The patch of target this nanobody covers is mostly greasy: one face of a helix, an exposed β-strand beside it, and a few loop residues at the edge that offer polar backbone. The target is a probable deoxycytidylate deaminase from the beetle *Agrilus planipennis*, and the sequence used may be only one domain of it. Everything below, structures and binding effects alike, was computed and would need experiments to confirm.

Target sequence: MTTARRGSFDVDVHFMGVASLASKQSRDPVTQVGACIVKNNVILGIGYNRMPRNCSHFPWGKNEKDPLKNKHSYVCHAEMIAICNKNSADVKDSTMYVTLFPCNECAKLIVENGIKEVVYQSYKDKPSTDASKLIFDAAGVKYR
Starting nanobody: EVQLVESGGGLVQAGGSLRLSCVASGISIDGSFLAWYRQPPGNERDWVATIISDDSVYADSVKGRFTVSRDNAKNTLYLQMNSLEPEDTATYYCWDLNNKIWGQGTLVTVSS

In silico complex, binder last:
């Protein structure tokens, strides 16, 4: 028996746990997403999907006819919040742990901030996910 | 200006308990993201536990034995360590995400 697996698997379990904990802070009644940015085993950013600051009263409705009553017009995704640290943390060459595979808009932010790898827990099979994979593939961002 | 000071480390026999403290100055821990890490002798620094608001998450190796908490009035983060094992021997550090700072660390040695 070897004890050699002090590897990325153990690290992944730990930091996905942090992302999952962050997701519990979301007030979204349907979909709670958490994200955690890590570099050299140090957490550099944490996020969960939430309304922008001072906008907590905005609606969480999802399938409303009026787009101004839909959460999608307002909500910040977990990935965006994790990247937007108060102290301007350098996240270049870091790993993002996220509970739901990033949408195409977040994939753009991930690439533009130099994040090298995305570890996800689940995904939704839809065109925005396909676009994210194309963006990551073209930019050399690993996802697993 | 901003400082984190860990204390409470020491020598303890396997099965014993210790409570570590991390006292912050120059910042308020209320609303801060704080975590405990540890560095075993000759090894990399490993994540131990994180507290966000009233919820916490733990590394599998310490789950059920360690409890993180905070006292906002004392501006202090705690790590209660129970059922200590020799593998828990390490220097323990607290980490403040907002200011990207570490404390100096406190040594915990667990003898068999």
């Amino acid at each position: 028996m070897t004890t050699a697996r002090r590897g990325s698997f153990d690290v992944d379990v730990h930091f996905m746990g942090v992302a999952s904990l962050a997701s519990k802070q979301s007030r979204d009644p349907v979909t709670q997403v958490g994200a955690c940015i890590v570099k050299n085993n140090v957490i550099l950013g944490i996020g969960y999907n939430r309304m922008p600051r001072n906008c907590s009263h905005f609606p969480w409705g999802k399938n409303e006819k009026d787009p101004l009553k839909n959460k999608h017009s307002y909500v910040c995704h977990a990935e965006m919040i994790a990247i937007c640290n108060k102290n301007s943390a350098d996240v270049k060459d870091s790993t993002m742990y996220v509970t739901l595979f990033p949408c195409n808009e977040c994939a753009k932010l991930i690439v533009e901030n130099g994040i090298k790898e995305v570890v996800y827990q689940s995904y939704k099979d839809k065109p925005s996910t396909d676009a994210s994979k194309l963006i990551f593939d073209a930019a050399g961002v690993k996802y697993r | 200006e901003v400082q984190l000071v860990e204390s409470g480390g020491g020598l303890v026999q396997a099965g014993g308990s210790l409570r570590l403290s991390c006292v912050a100055s120059g910042i308020s821990i209320d609303g801060s993201f704080l975590a405990w890490y540890r560095q075993p002798p000759g090894n990399e620094r490993d994540w131990v536990a994180t507290i966000i608001s009233d919820d916490s998450v733990y590394a599998d190796s310490v789950k059920g034995r360690f409890t993180v908490s905070r006292d906002n009035a004392k501006n202090t983060l705690y790590l209660q360590m129970n059922s200590l094992e020799p593998e828990d021997t390490a220097t323990y550090y607290c980490w403040d995400l907002n200011n990207k700072i570490w404390g100096q660390g406190t040594l915990v040695t667990v003898s068999s």

Residues are numbered straight along each chain, not by an antibody scheme. In the starting model, the binder's W47, I52, D55, V57 and A59 lay along the target helix from H14 to Q25. Its F33, Y37, W95, L97 and W102 covered the strand from V42 to I46, with Y37 and W95 also hydrogen-bonding through their side chains to target backbone. N98 and K100, in CDR3, reached the loop around N87 and A89. Each candidate below was built on the current lead, which at the outset was this starting design.

The first candidate carried I52V/K100R. I52, in CDR2, sat against target L21, A22, Q25 and I46, while K100 lay along L44 and A89. Predicted affinity after I52V/K100R stood below that of the current lead. Neither new side chain could be placed reliably. Valine is smaller than isoleucine and may have filled the greasy pocket less well, but the pair can't be separated.

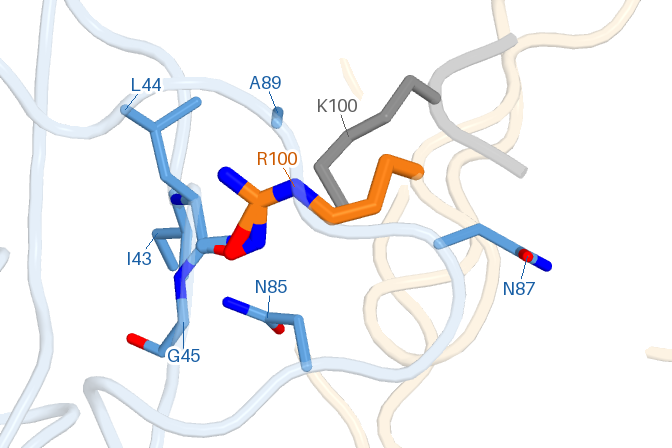
Close-up of K100R, old side chain in gray and new one in orange, with target residues including L44, N87 and A89 in blue. Here and below, any dashes link polar atoms that lie close in one sampled model; the text goes by what most predictions agree on, which may be fewer bonds.

Next came D55T/N98R. D55, in CDR2, rested on target L21, and N98 made a hydrogen bond from its own backbone to N87. Were the binder to take on D55T/N98R, the predicted result would be a loss of binding. The model gave no trustworthy position for either replacement. A long, charged arginine may have disturbed the tight CDR3 contact, though D55T could equally share the blame.

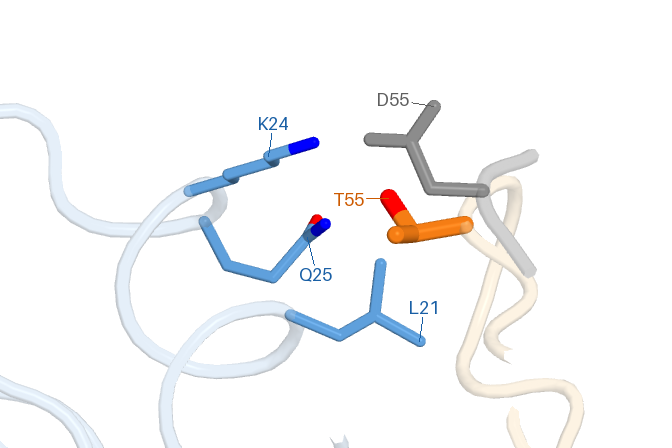
Close-up of D55T, laid onto the earlier design's pose, with target L21, K24 and Q25.

Let's talk about N99L. N99, beside N98 in CDR3, only grazed target N87. The change was predicted to hurt binding to the target, and the leucine had no dependable placement. Swapping a polar residue for a greasy one next to a polar asparagine probably gained nothing there.

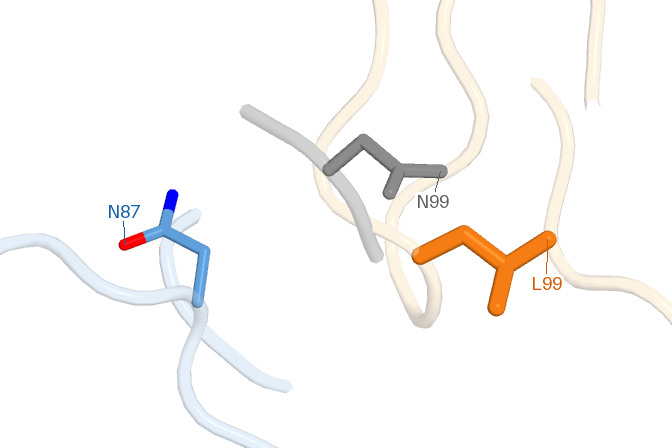
Close-up of N99L, with target N87.

Note on T50D, a change at the start of CDR2, where T50 lightly touched target V18, L21 and I43: predicted binding went down. The aspartate's position was left uncertain. With three greasy neighbors, a negative charge was likely costly to bury, and this single change isolates the effect.

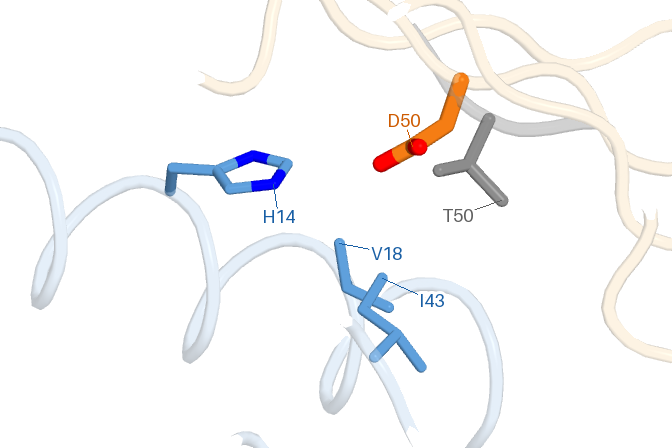
Close-up of T50D, with target H14, V18 and I43.

The following candidate paired D55M/V57Y, both in CDR2. D55 touched L21, and V57 nestled against G17, V18 and L21 on the helix. Predicted affinity after D55M/V57Y stood below that of the current lead, with neither new side chain confidently placed. Tyrosine is much larger than valine and may not have fitted so close to the helix, but the methionine's part is unknown.

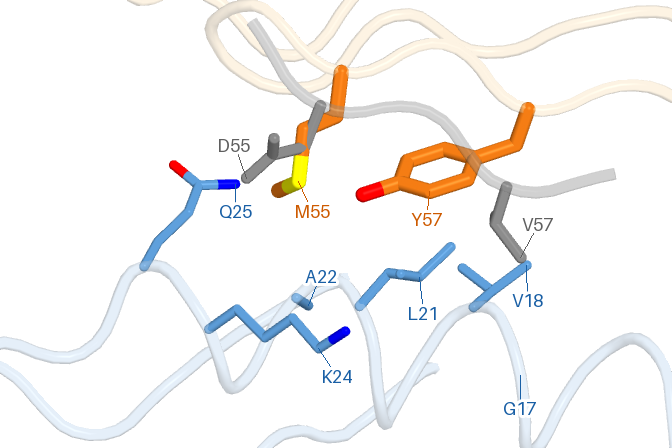
Close-up of D55M and V57Y, with target residues including G17, V18 and L21.

F33M altered CDR1, where F33 lay against target I43 and I46 on the strand. Were the binder to take on F33M, the predicted result would be a loss of binding. The methionine could not be positioned with confidence. It is greasy too, so polarity can't be the explanation; losing the flat aromatic ring may be.

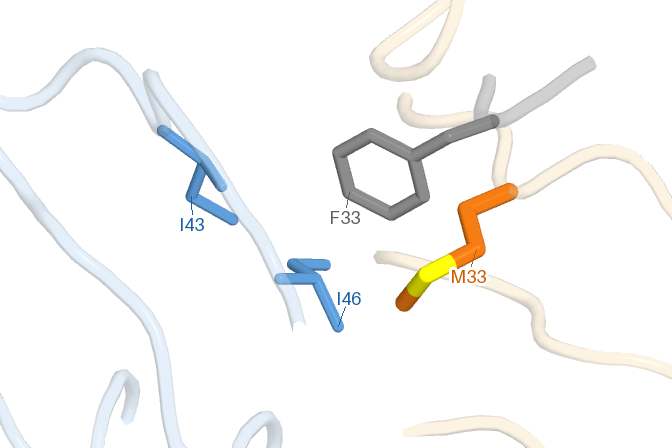
Close-up of F33M, with target I43 and I46.

Let's talk about L97V/K100V, two CDR3 changes. L97 sat on target L44 and G45, and K100 on L44 and A89. Together they were predicted to hurt binding to the target, and both valines were left without a reliable pose. Valine is shorter than either original and lacks lysine's charge, so lost reach is a fair guess, without saying at which position.

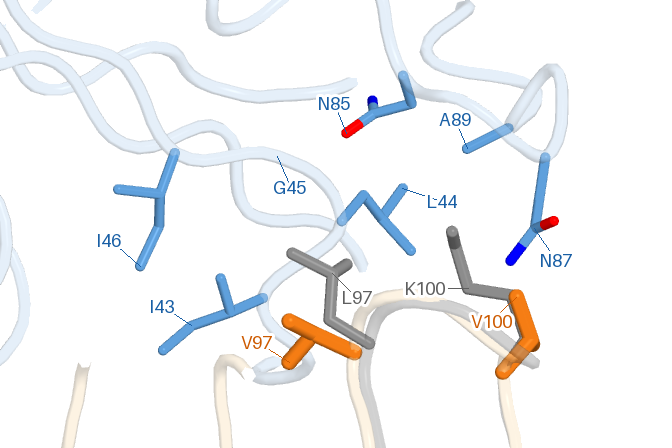
Close-up of L97V and K100V, laid onto the earlier design's pose, with target residues including L44, G45 and A89.

Note on N98G/N99S, which trimmed two neighbors in CDR3, N98 with its backbone bond to target N87 and N99 with its faint touch on the same residue: predicted binding went down. Neither replacement settled into a clear position. Glycine still has the backbone needed for that bond, but its flexibility may have made the loop harder to hold in place.

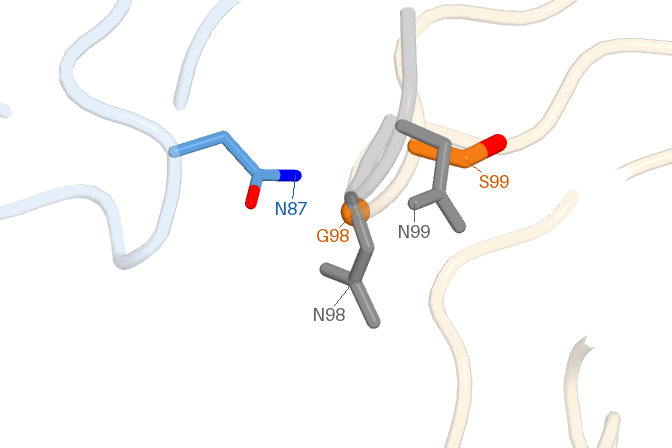
Close-up of N98G and N99S, laid onto the earlier design's pose, with target N87.

W95F/L97N came next, also in CDR3. W95 covered target V42 and hydrogen-bonded through its side chain to the backbone of I43; L97 sat on L44 and G45. Predicted affinity after W95F/L97N stood below that of the current lead, and both new poses were uncertain. Phenylalanine's side chain cannot make a hydrogen bond like tryptophan's, and asparagine is polar where leucine was greasy. Either could account for the drop.

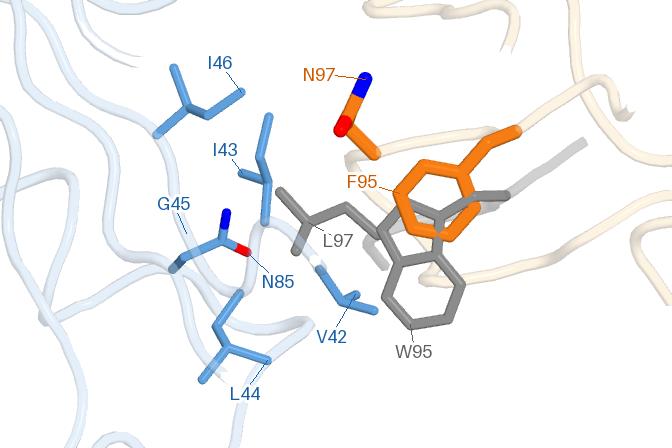
Close-up of W95F and L97N, with target residues including V42, I43 and L44.

N98L tested that CDR3 position alone, with N98 still bonded through its backbone to target N87. Were the binder to take on N98L, the predicted result would be a loss of binding. The leucine had no well-defined pose. Since the bond came from the backbone, the drop hints that the asparagine side chain also mattered, perhaps because this edge of the site is polar.

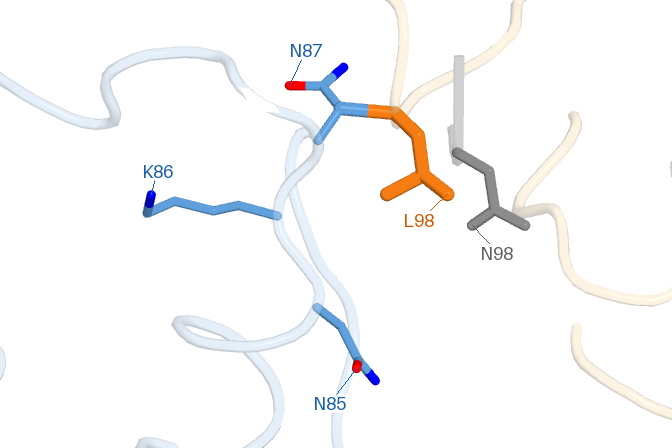
Close-up of N98L, with target N85, K86 and N87.

Let's talk about T50A/N98Y. T50 brushed V18, L21 and I43 from CDR2, while N98 held its backbone bond to N87 from CDR3. The pair was predicted to hurt binding to the target, and neither new residue was placed with confidence. A bulky tyrosine may have crowded the loop edge, but alanine's smaller size could have contributed.

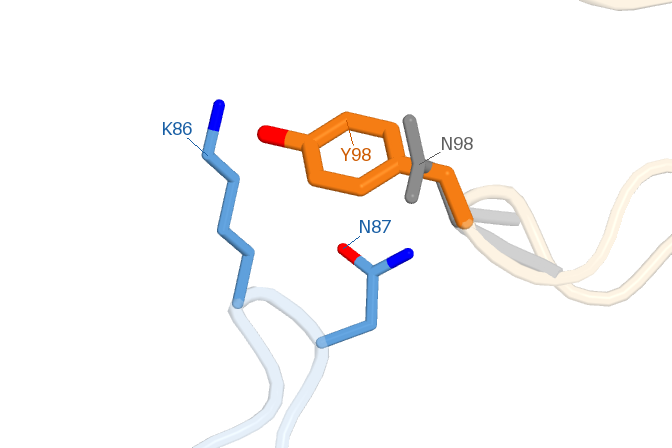
Close-up of N98Y, laid onto the earlier design's pose, with target K86 and N87.

Note on D55K, a charge reversal in CDR2 at the residue resting on target L21: predicted binding went up, and K55 became part of the current lead. The lysine still lay against L21, so the contacts alone don't explain the gain. Its long carbon chain may simply have suited a greasy neighbor better than a short acid. One blemish appeared elsewhere: the binder's D60 now sat near target D10, a pairing of like charges.

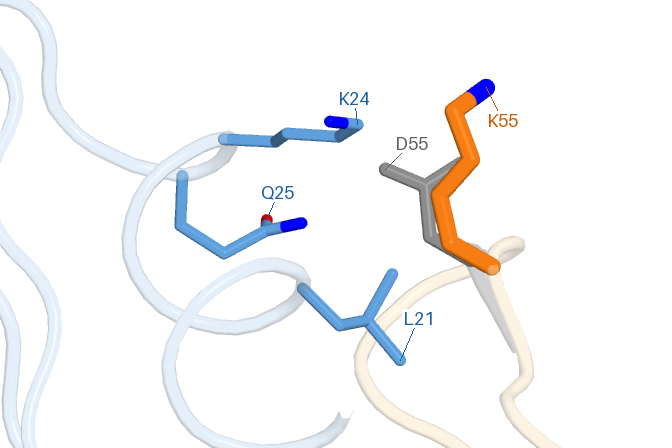
Close-up of D55K, with target L21, K24 and Q25.

On that lead, F33Q/K100D was tried. F33 had no steady target contact in this model, whereas K100's side chain hydrogen-bonded to the backbone of L44, N85 and K86 and lay against L44, K86 and A89. Predicted affinity after F33Q/K100D stood far below that of the current lead, and neither new pose was dependable. A short acid was probably a poor stand-in for a long, positive lysine, though F33Q went along with it.

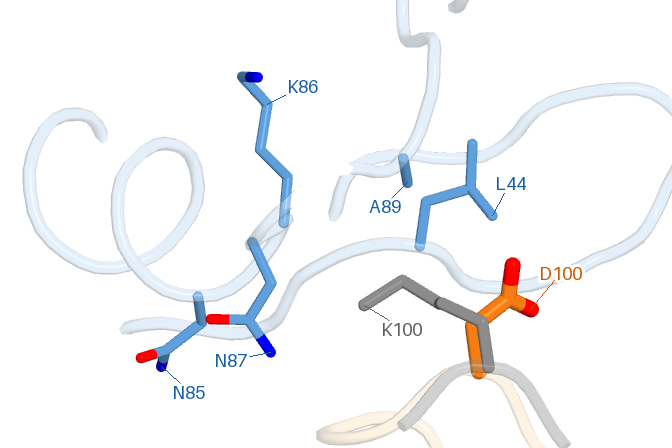
Close-up of K100D, laid onto the earlier design's pose, with target residues including L44, N85 and K86.

I52W/K55F put two aromatics into CDR2. I52 was tucked against target L21, A22, Q25 and I46, and K55 lay on L21. Were the binder to take on I52W/K55F, the predicted result would be a large loss of binding. Both rings lacked a credible position. Tryptophan was likely too big for the space isoleucine filled, with K55F's share unresolved.

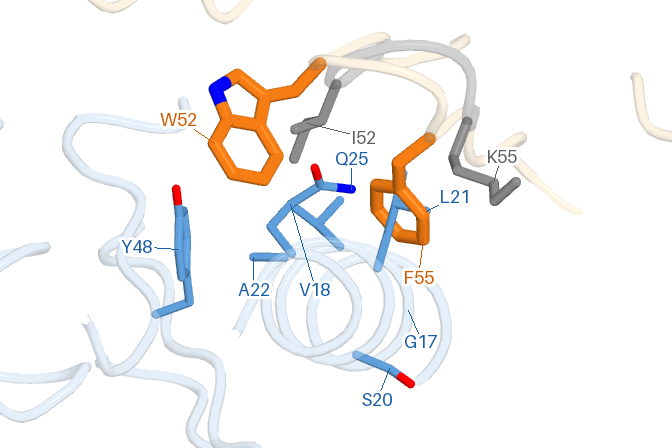
Close-up of I52W and K55F, laid onto the earlier design's pose, with target residues including L21, A22 and Q25.

Let's talk about S53G/L97I. S53, in CDR2, just reached target Q25, while L97, in CDR3, touched I43, L44, G45 and I46. The pair was predicted to help binding to the target by a wide margin, and both changes were carried forward. G53 kept its light touch on Q25, and I97 touched only I43 and I46. Fewer contacts don't explain a large gain; isoleucine's branched shape may have suited the strand, but S53G can't be ruled out as the source.

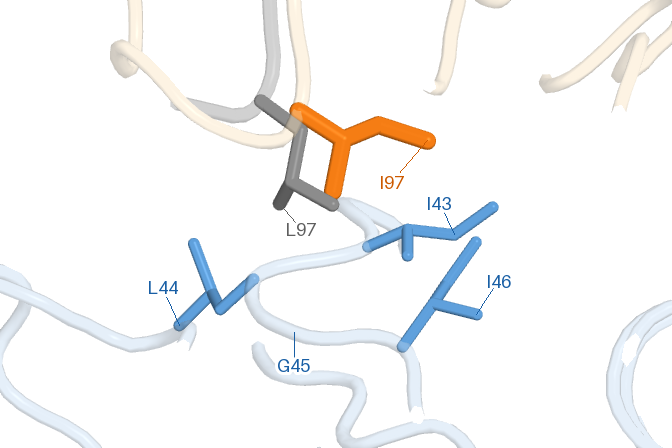
Close-up of L97I, with target I43, L44, G45 and I46.

Note on I52T/I97L, which changed the CDR2 residue against L21, A22, Q25 and I46 and returned position 97, then touching I43 and I46, to leucine: predicted binding went down sharply. Neither pose was reliable. Threonine is more polar than isoleucine and likely fitted the greasy pocket poorly, while the return to leucine may have cost something too.

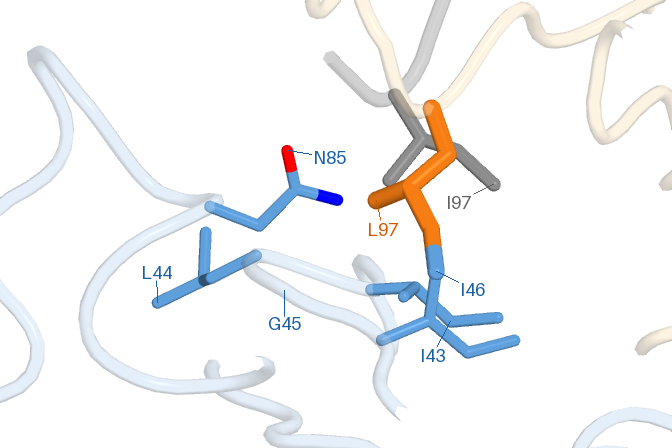
Close-up of I97L, with target residues including I43, L44 and I46.

G31D/F33S changed CDR1. G31 had no steady contact with the target, and F33 lay on I46. Predicted affinity after G31D/F33S stood above that of the current lead, so both were kept. D31 still made no steady contact and S33 only skimmed I46, so the contacts don't account for the gain. Serine may be easier than phenylalanine to leave partly in water, but the two effects were never separated.

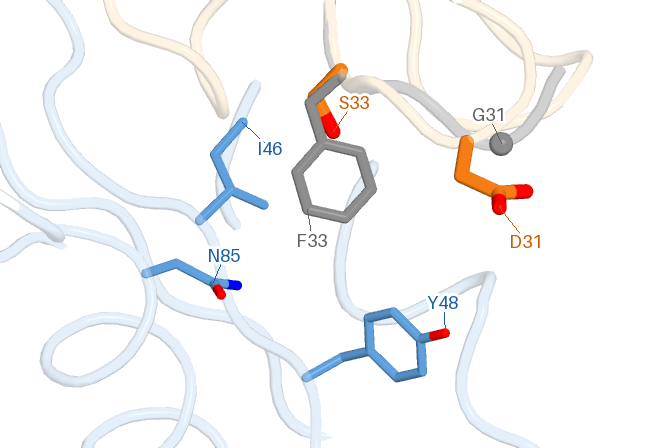
Close-up of G31D and F33S, with target I46, Y48 and N85.

That last lead was the best overall, predicted to bind far better than the starting design. It carried G31D, F33S, S53G, D55K and L97I, and its modelled interface was confident.

Final nanobody: EVQLVESGGGLVQAGGSLRLSCVASGISIDDSSLAWYRQPPGNERDWVATIIGDKSVYADSVKGRFTVSRDNAKNTLYLQMNSLEPEDTATYYCWDINNKIWGQGTLVTVSS

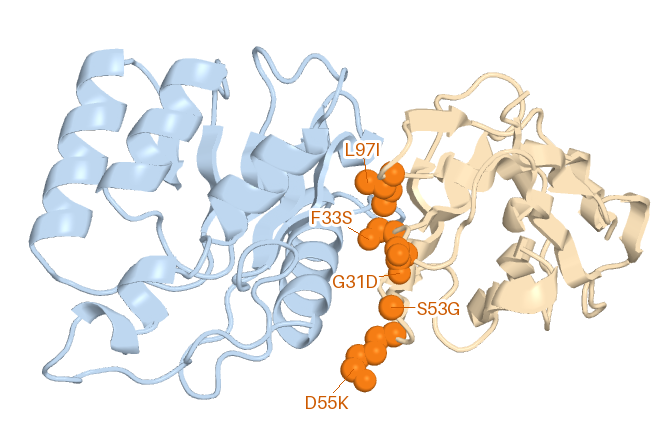
The whole final complex, target in pale blue and binder in pale orange, with the side chains that differ from the start as orange spheres.

So what does this target want? Along the helix, the predictions favor a snug, greasy CDR2: isoleucine at 52, where valine, threonine and tryptophan all came out worse in pairs, and valine at 57, where only tyrosine was tried, also in a pair. Threonine at 50 beat aspartate outright. Lysine at 55 is the clearest single gain. On the strand, the predictions favor keeping W95 for its side-chain hydrogen bond and a branched, greasy isoleucine at 97, with the doubt that it arrived alongside S53G. Y37, W47 and W102 hold much of the surface but were never varied, so keeping them is the cautious choice. At the loop edge, asparagine at 98 outdid all four replacements, leucine on its own, and lysine at 100 outdid arginine, valine and aspartate, though always in pairs. Position 33 is less settled: methionine alone lost, while serine gained together with G31D. What the predictions advise against is acid facing the greasy helix and strand, oversized rings in CDR2, and needless changes to N98 and N99.